Designing an antibody Fv against a halobacterial DUF4276 protein

The target is a DUF4276 domain-containing protein from Halobacteria, and the sequence used here may be just one domain of it.

Target sequence: MSHALFLVEGPDDDRFVKDVLEPEMDEHAEVFKYSEKPNDVVDQTIALFAGEHDSHYYVTDLDRGTDERGDCSNCDQRERHERRRYDIKSPFSILVAVDAVEGWYLAGVPDEMANEMAVYPPSDTTYVGKDEFVEVFCESDYESQEQLKIDITQKYEYDYDLARQRNDSFAYVADAVGL

The binder is an antibody Fv, with VH and VL each numbered sequentially along the chain shown.

Starting design: VH: EVQLQESGPSLVKPSQTLSLTCSVTGDISLLGDWSWIRKFPGNKLEYMGYIFPVDYTDYHPSLKSRISITRDTSKNQYYLQLNSVTTEDTATYYCARDELAYWGQGTSVTVSS VL: DIVLTQSPATLSVTPGDSVSLSCRASQSVSFKRHWYQQKSHESPRLLIKYGAYLESGIPSRFSGSGSGTDFTLSINSVETEDFGMYFCQQSYGDIVTFGGGTKLEIK

Predicted structure:
């Protein structure tokens, strides 16, 4: 079995990779969460494991309009920004979630599942960032955003074809990782 | 399946250094963190610290002056060294990986004259 | 350090009862809260991570709920293999800490 290395921001991305992407891939996914470590540790870890897997992916959110992550308005700008941040080189491919991984979570929720959950995502999730996800969550009976995300990926059946239709960045990532 | 096994002395004298080894078998990823935890008499668990790729370590502040966690990836072994032990260091010591998802069997250590 | 206080210290129940084990944090630990089981003479076993994520191989009678300051492990219809110690754990603070444990024992 081939092995893919995923560098992801945090637990929400880790869950998505492990529960949604990995089951449909021909590779086992190994995940490193980069936001939980000092930058120099992340930089050195990337350098140490470059070429140690069959595939290498760095996953990041576009996060349009957030000053904390720089002024990135498109995927190319976000890719260049992240490559500079950690000196990311070959063999890593940069995968950008638009507008954030929260959009990928909602993209795979079909109408029947939405009705059962009483959670109603938009038909175009490329504009879903953290604030937009909060709005969907707040209209629900869920105890927390984390419980909602966990149920989408663990309790219910994620709809990959719908997700490709609702979010072009998911469609790109699905092709890139071989779904 | 990854399996973890702690080994080392079961008895250490006060003021000595406690040295324990965590031996790892199975299909091993080098990406995860490796932690040491101890359980005192009375079932109190204390997280001691971890080591992460590129030998990044983070230790419990109360132990920071006398603890060392190291590794030898060529032997698939992770090590705990605790200097200047006292009877209050008597505990069962565990190694664990992947943010405490997988634990070893534990090894009982008594610090006594 | 973030202090986790578990209650009750001991629960005595009959198999088939449903139970809830409580953990209170001295400050919010957000979603970085976890539950472990430790049976006599065994190593701790992760049951629930991130508040509600059921670990692979753990029976669905286990569930997690609550908030970053007051969270609960529930066991629906306790089975004989469930007796033992249960610990909450947080990974939000600079230092990982555990609760003092709840002993689940047969009545």
């Amino acid at each position: 079995m081939s092995h893919a290395l995923f560098l992801v921001e945090g637990p929400d991305d880790d869950r998505f990779v492990k529960d949604v992407l990995e089951p449909e891939m021909d590779e086992h996914a190994e995940v490193f969460k980069y936001s939980e470590k000092p930058n120099d540790v992340v930089d050195q870890t990337i350098a140490l494991f470059a070429g140690e897997h069959d595939s290498h992916y760095y996953v990041t959110d576009l996060d349009r309009g957030t000053d904390e992550r720089g002024d990135c308005s498109n995927c190319d700008q976000r890719e260049r920004h992240e490559r500079r941040r950690y000196d990311i080189k070959s063999p890593f491919s940069i995968l950008v979630a638009v507008d954030a991984v929260e959009g990928w979570y909602l993209a795979g929720v079909p109408d029947e599942m939405a009705n059962e959950m009483a959670v109603y995502p938009p038909s175009d999730t490329t504009y879903v960032g953290k604030d937009e996800f909060v709005e969907v969550f707040c209209e629900s009976d869920y105890e927390s955003q984390e419980q909602l995300k966990i149920d989408i990926t663990q309790k219910y059946e994620y709809d990959y074809d719908l997700a490709r239709q609702r979010n072009d960045s998911f469609a790109y990532v699905a092709d890139a990782v071989g779904l | 399946e990854v399996q973890l096994q702690e080994s080392g002395p079961s008895l250490v004298k006060p003021s000595q250094t406690l040295s324990l080894t965590c031996s790892v078998t199975g299909d091993i990823s080098l990406l995860g963190d490796w932690s040491w935890i101890r359980k005192f008499p009375g079932n109190k668990l204390e997280y001691m610290g971890y080591i992460f790729p590129v030998d990044y370590t983070d230790y419990h502040p109360s132990l920071k002056s006398r603890i060392s966690i190291t590794r030898d990836t060529s032997k698939n072994q992770y090590y705990l060294q605790l200097n200047s032990v006292t009877t209050e260091d008597t505990a069962t010591y565990y190694c664990a990986r992947d943010e405490l998802a997988y634990w070893g069997q534990g090894t009982s250590v008594t610090v006594s004259s | 350090d973030i202090v986790l206080t578990q209650s009750p210290a001991t629960l005595s129940v009959t198999p088939g009862d449903s139970v809830s084990l409580s953990c209170r944090a001295s400050q919010s630990v957000s979603f970085k809260r976890h539950w472990y089981q430790q049976k006599s003479h065994e190593s701790p076993r992760l049951l629930i991570k991130y508040g509600a994520y059921l670990e692979s191989g753990i029976p669905s009678r286990f569930s997690g709920s609550g908030s970053g300051t007051d969270f609960t492990l529930s066991i629906n219809s306790v089975e004989t293999e469930d007796f033992g110690m249960y610990f909450c754990q947080q990974s939000y603070g600079d230092i990982v800490t555990f609760g003092g444990g709840t002993k689940l024992e047969i009545k």

The site on the target takes in helical residues from Pro11 to Asp19, Glu36 to Phe49 and Glu146 to Gln154, strand residues Leu5 and Glu30 to Lys33, and loop residues Lys37, Pro38 and Glu143. All structures here are computed, so every effect on binding is a prediction rather than a measurement. Each trial makes one swap in the template, the best design so far, and is compared with it.

1. VH valine 54 in CDR-H2 rests against target Gln44. Is swapping it to threonine predicted to outperform the template at binding? Result: Yes, by a wide margin, and this variant becomes the template. Thr54 touches target Gln44 and Thr45, while VH Tyr50 gains contact with target Lys37 and VH Phe52 with target Thr45. Threonine keeps valine's branched shape but adds a hydroxyl, which probably suits these polar neighbours and may help the loop settle.

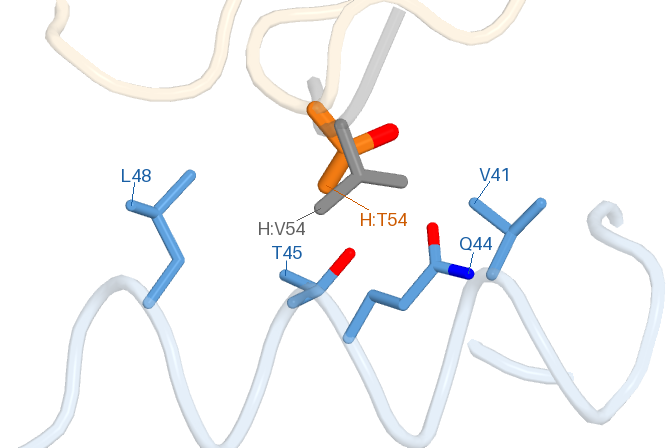
VH valine 54 to threonine beside target Val41, Gln44, Thr45 and Leu48, with the old side chain gray, the new one orange and target residues blue. Here and below, any dashes link polar atoms that lie close in one sampled model; a bond that most other predictions lack is treated as absent in the text.

2. VL tyrosine 53 in CDR-L2 lies against target Arg15, Asp19, Ile150 and Gln154, and hydrogen-bonds to Asp19. What does a swap to glutamate do to predicted binding? Result: It weakens binding, so the template stands. Glu53 forms a salt bridge with Arg15, touches Ile150 and hydrogen-bonds to Gln154, but sits near the like charge of Asp19. VL Leu54 also loses its backbone hydrogen bond to Gln154. The salt bridge apparently cannot repay the loss of a broad, neutral ring.

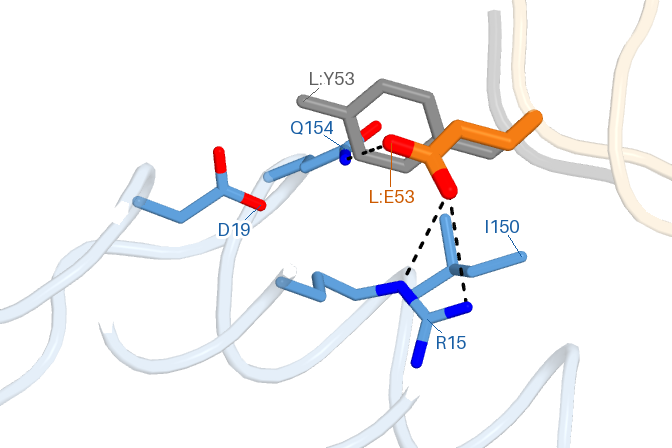
VL tyrosine 53 to glutamate, with target Arg15, Asp19, Ile150 and Gln154.

3. VH tyrosine 50 in CDR-H2 leans on target Lys37. What is a swap to alanine likely to do to binding? Result: Likely diminish it greatly, and the swap is dropped. The variant cannot be placed reliably on the target. An aromatic face is a good partner for lysine's long, positively tipped side chain, and a methyl group probably leaves that space empty.

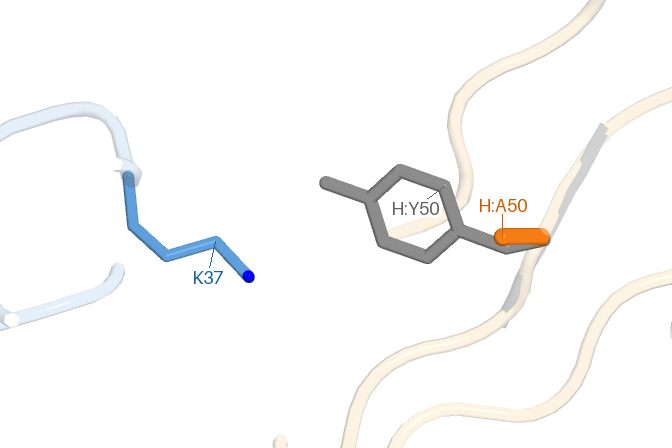
VH tyrosine 50 to alanine near target Lys37, with the variant overlaid on the earlier design's pose.

4. VL phenylalanine 31 in CDR-L1 touches target Pro11 and Glu146. Would the binder be expected to bind better or worse with tyrosine here? Result: Neither, it should be similar, and Phe31 stays. Tyr31 meets the same target residues. The shared ring seems to do the work, with the hydroxyl tolerated but finding no hydrogen-bond partner on the target.

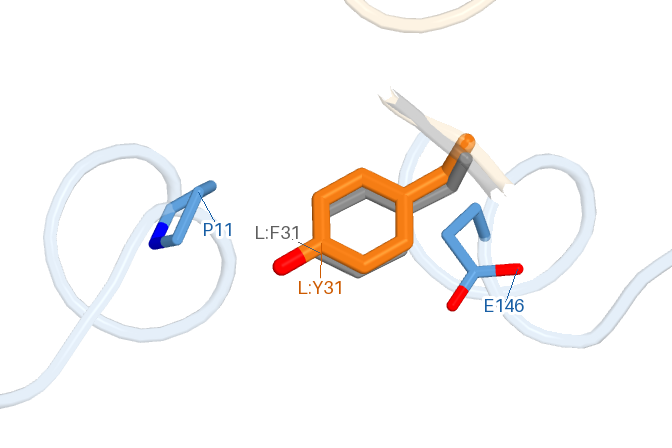
VL phenylalanine 31 to tyrosine, with target Pro11 and Glu146.

5. VH phenylalanine 52 in CDR-H2 nestles among target Phe32, Lys37, Val41 and Thr45. Does a swap to leucine make the modelled binder stickier? Result: No, far less sticky, and the template is unchanged. No dependable binding arrangement emerges. Leucine is hydrophobic too, so the site probably needs the size and flatness of a ring.

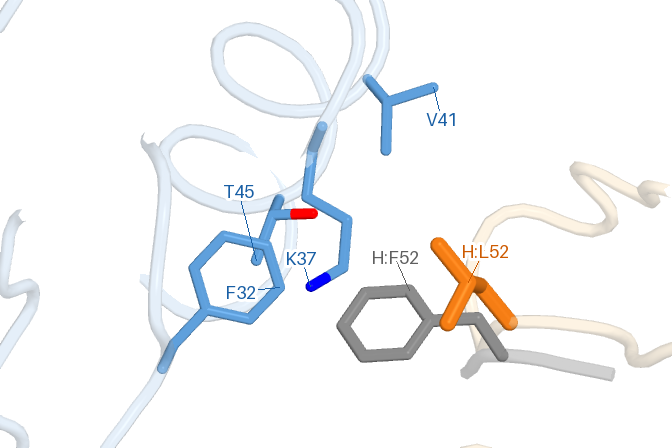
VH phenylalanine 52 to leucine, with target Phe32, Lys37, Val41 and Thr45.

6. VL glycine 51 in CDR-L2 has no lasting contact with the target. Is swapping it to leucine predicted to outperform the template? Result: No, it underperforms badly, and glycine stays. The position of the binder becomes uncertain. No lost contact explains this, but leucine may crowd the interface, or the loop may need backbone angles that glycine adopts more easily.

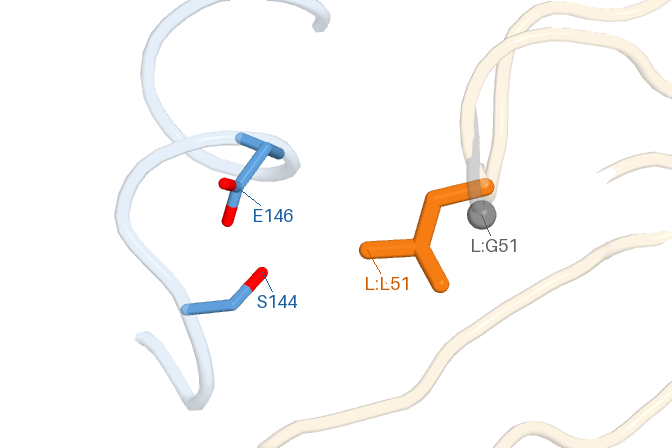
VL glycine 51 to leucine, with target Ser144 and Glu146.

7. VL alanine 52 in CDR-L2 sits against target Gln147. What does a swap to aspartate do to computed binding? Result: It weakens binding sharply and is discarded. The model finds no convincing fit. Aspartate brings extra bulk and a negative charge near target Glu146, and either could disrupt a close approach.

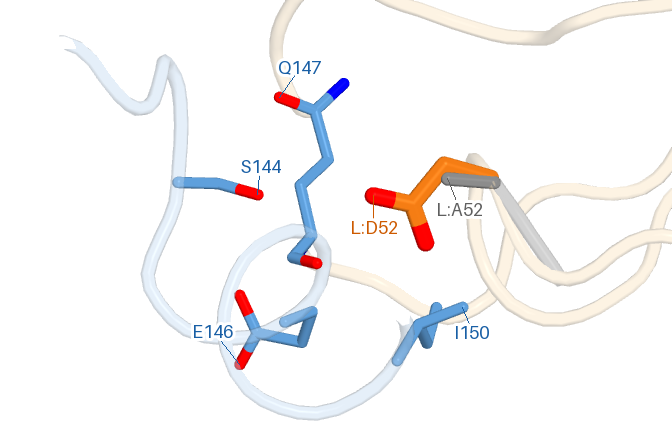
VL alanine 52 to aspartate near target Ser144, Glu146, Gln147 and Ile150, overlaid on the earlier design's pose.

8. VH leucine 30 in CDR-H1 touches target Phe49, and its backbone hydrogen-bonds to target Glu30. What is a swap to histidine likely to do to binding? Result: Likely diminish it severely, so Leu30 remains. The complex no longer takes a trustworthy shape. Histidine could supply the same backbone bond, which suggests that its polar ring is a poor substitute for leucine's hydrophobic contact.

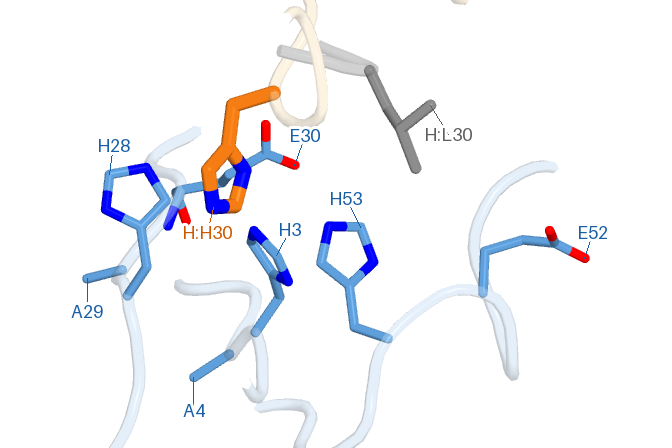
VH leucine 30 to histidine near target His28, Glu30, Glu52 and His53, overlaid on the earlier design's pose.

9. VL tyrosine 50 in CDR-L2 covers target Pro11 and hydrogen-bonds to target Lys33. Would predicted binding be better or worse with glutamine? Result: Worse, apparently, and the template holds. Gln50 hydrogen-bonds to target Arg15 but gives up both original contacts. Proline pairs well with aromatic faces, and a flexible amide probably cannot replace that.

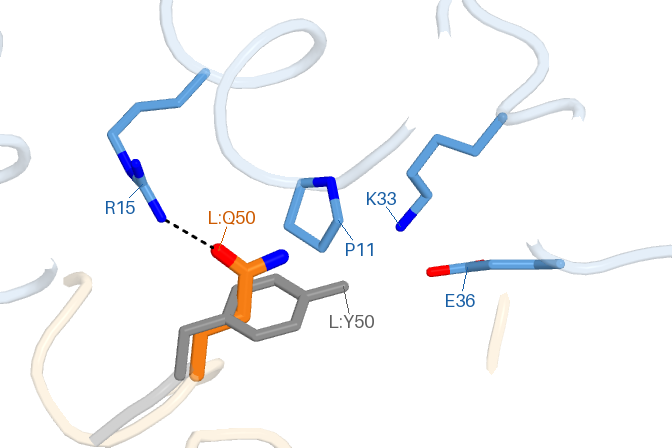
VL tyrosine 50 to glutamine, with target Pro11, Arg15, Lys33 and Glu36.

10. VH aspartate 33 in CDR-H1 makes no consistent target contact in this template. Is a swap to glutamine predicted to make the binder stickier? Result: No, much less sticky, and Asp33 is kept. Gln33 has no consistent contact either, so the contacts leave the loss unexplained. Aspartate may support the loop's shape or attract positive charge from a distance.

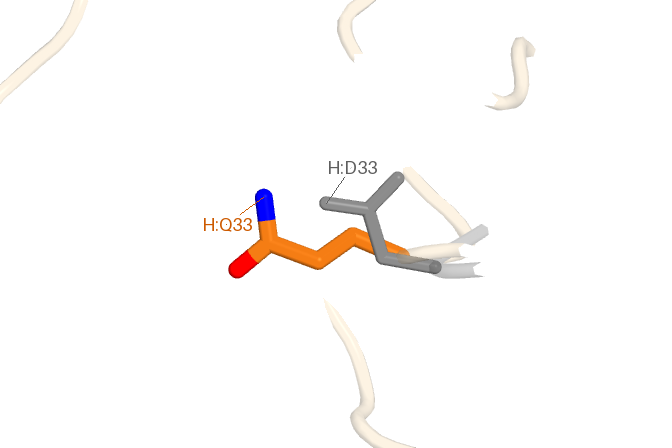
VH aspartate 33 to glutamine, with the old binder overlaid on the new pose and no target residue near enough to draw.

11. VH proline 53 in CDR-H2 meets target Phe49. Is the variant with valine here expected to outperform the template? Result: Yes, it outperforms, and becomes the template, carrying Thr54 with it. Val53 reaches target Leu48 as well as Phe49, and VH Asp33 now forms a salt bridge with target Lys37. The branched side chain likely covers this hydrophobic patch better, and removing proline's constraint may let the loops adjust.

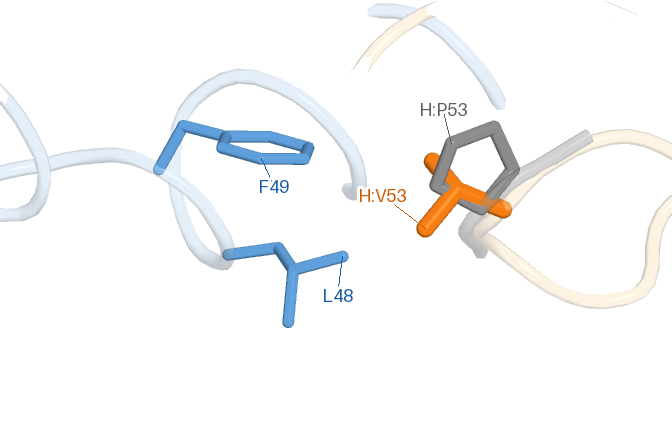
VH proline 53 to valine, with target Leu48 and Phe49.

12. VH phenylalanine 52 still sits among target Phe32, Lys37, Val41 and Thr45. What does a swap to tyrosine do to predicted binding? Result: Nothing notable; binding holds steady and Phe52 stays. Tyr52 keeps the contacts with Phe32, Lys37 and Val41 and hydrogen-bonds to Thr45. That bond may only offset the cost of taking the hydroxyl out of water.

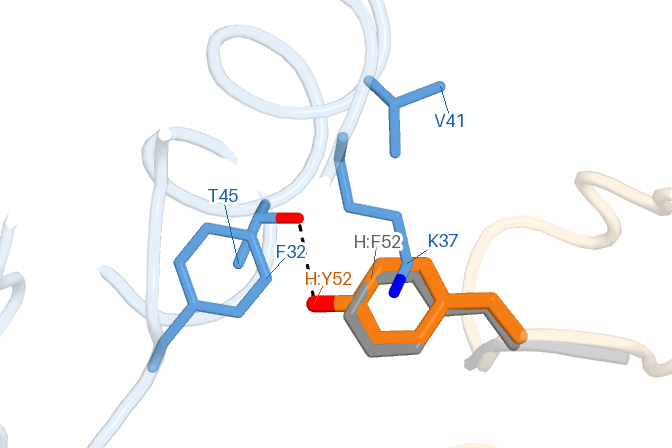
VH phenylalanine 52 to tyrosine, with target Phe32, Lys37, Val41 and Thr45.

13. VH tyrosine 56 in CDR-H2 lies over target Pro38 and Val41. What is a swap to glutamine likely to do to binding? Result: Likely diminish it a great deal, and the swap is set aside. The binder's placement turns unreliable. Both target side chains are nonpolar, so a broad ring presumably covers them better than a slim, polar amide.

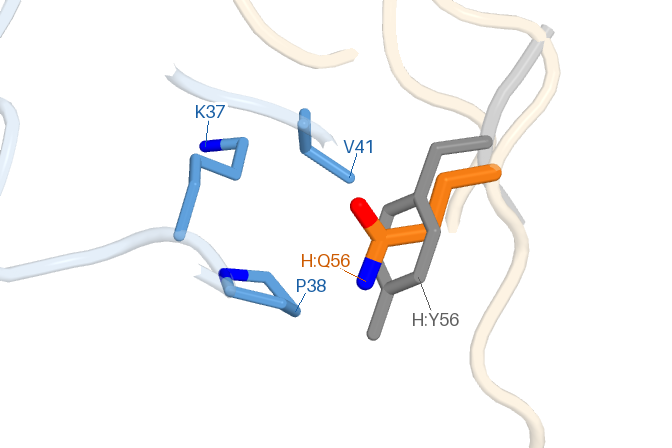
VH tyrosine 56 to glutamine near target Lys37, Pro38 and Val41, overlaid on the earlier design's pose.

14. VH leucine 31 in CDR-H1 presses against target Glu30 and Phe49. Would the modelled binder bind better or worse with alanine? Result: Far worse, so Leu31 is retained. No well-defined complex is predicted. Alanine is probably too short to fill the space between the target's strand and helix.

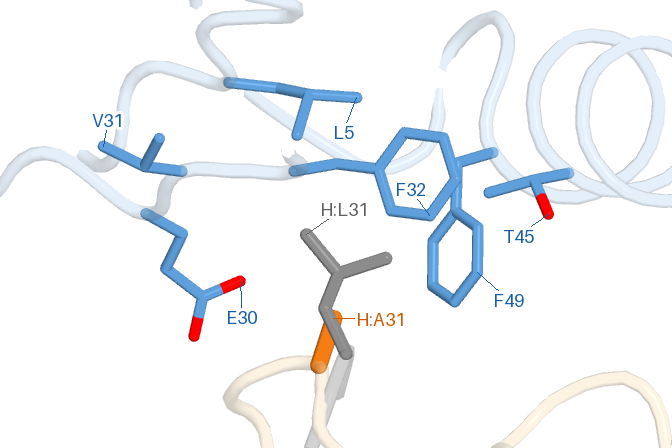
VH leucine 31 to alanine near target Leu5, Glu30, Phe32 and Phe49, overlaid on the earlier design's pose.

15. VH phenylalanine 52 contacts target Phe32, Lys37, Val41 and Thr45, as before. Is a swap to methionine expected to make the binder stickier? Result: No, far less sticky, and the template stands. The model cannot seat the variant with any certainty. With leucine and methionine both losing ground and tyrosine holding level, an aromatic ring appears to be the requirement.

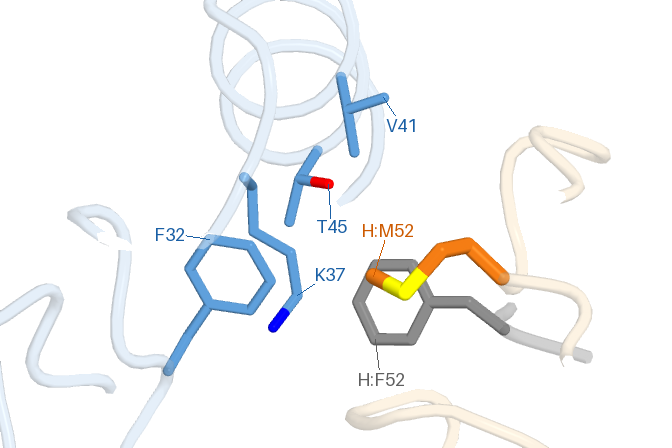
VH phenylalanine 52 to methionine, with target Phe32, Lys37, Val41 and Thr45.

16. VL lysine 32 in CDR-L1 only grazes target Glu36. Is swapping it to tyrosine predicted to outperform the template? Result: Yes, it outperforms, and joins VH Val53 and Thr54 in the new template. Tyr32 rests on target Pro11, which VL Phe31 and Tyr50 also touch. Another ring against the proline is probably worth more than a glancing approach between opposite charges.

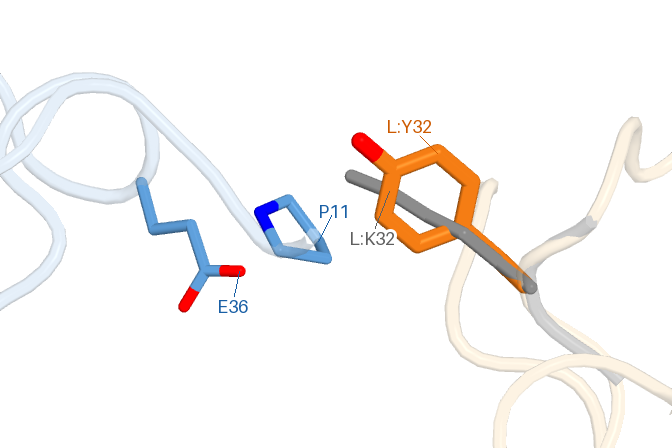
VL lysine 32 to tyrosine, with target Pro11 and Glu36.

17. VL tyrosine 53 still spans target Arg15, Asp19, Ile150 and Gln154, with its hydrogen bond to Asp19. What does a swap to arginine do to predicted binding? Result: It weakens binding greatly and is not kept. Arg53 forms a salt bridge with Asp19 and touches Gln154, but loses Arg15 and Ile150. Elsewhere, VH Leu30 picks up target Glu52, VH Thr54 target Thr45 and VL Ala52 target Ile150, while VH Asp33 loses its salt bridge to target Lys37. Like glutamate, arginine complements one charge of the Arg15 and Asp19 pair and matches the other, so a neutral ring probably suits this spot better.

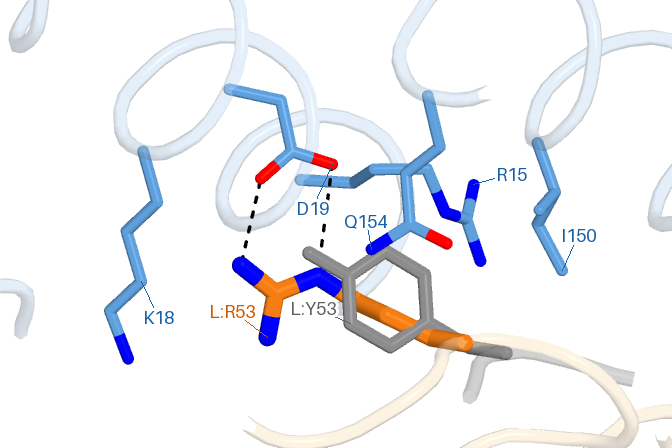
VL tyrosine 53 to arginine, with target Arg15, Lys18, Asp19, Ile150 and Gln154.

The best design comes from trial 16 and combines VH valine 54 to threonine, VH proline 53 to valine and VL lysine 32 to tyrosine. Its interface is modelled with confidence, and it is predicted to bind far better than the starting design.

Final design: VH: EVQLQESGPSLVKPSQTLSLTCSVTGDISLLGDWSWIRKFPGNKLEYMGYIFVTDYTDYHPSLKSRISITRDTSKNQYYLQLNSVTTEDTATYYCARDELAYWGQGTSVTVSS VL: DIVLTQSPATLSVTPGDSVSLSCRASQSVSFYRHWYQQKSHESPRLLIKYGAYLESGIPSRFSGSGSGTDFTLSINSVETEDFGMYFCQQSYGDIVTFGGGTKLEIK

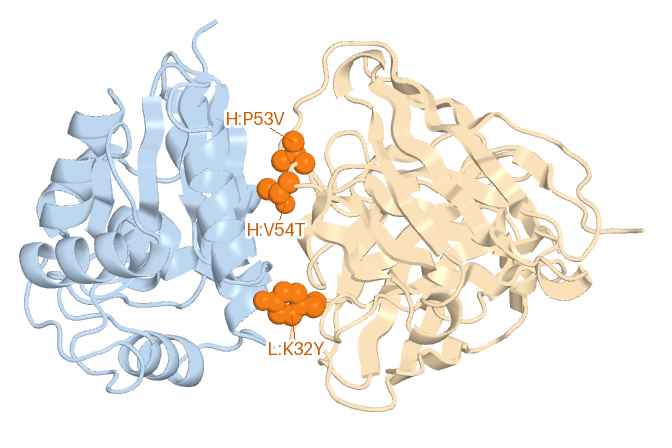
The whole final complex, with the target pale blue, the binder pale orange and side chains that differ from the start as orange spheres.

On VH, the predictions favor aromatic rings at 50, 52 and 56, facing target Phe32, Lys37, Pro38 and Val41, with phenylalanine or tyrosine serving equally at 52. They favor aliphatic Leu30, Leu31 and Val53 around target Phe49, small, polar Thr54 beside target Gln44, and Asp33, which pairs with target Lys37 in the final model. VH Ser29 hydrogen-bonds to target Glu30 and VH Glu99 pairs with target Lys33, though neither was varied.

On VL, they favor rings at 31, 32 and 50 around target Pro11, small Gly51 and Ala52, and Tyr53 across target Arg15, Asp19, Ile150 and Gln154. They disfavor replacing interface rings with nonaromatic side chains, even for a new salt bridge or hydrogen bond, shrinking VH Leu31 or making VH Leu30 polar, and adding bulk or negative charge at the small CDR-L2 positions.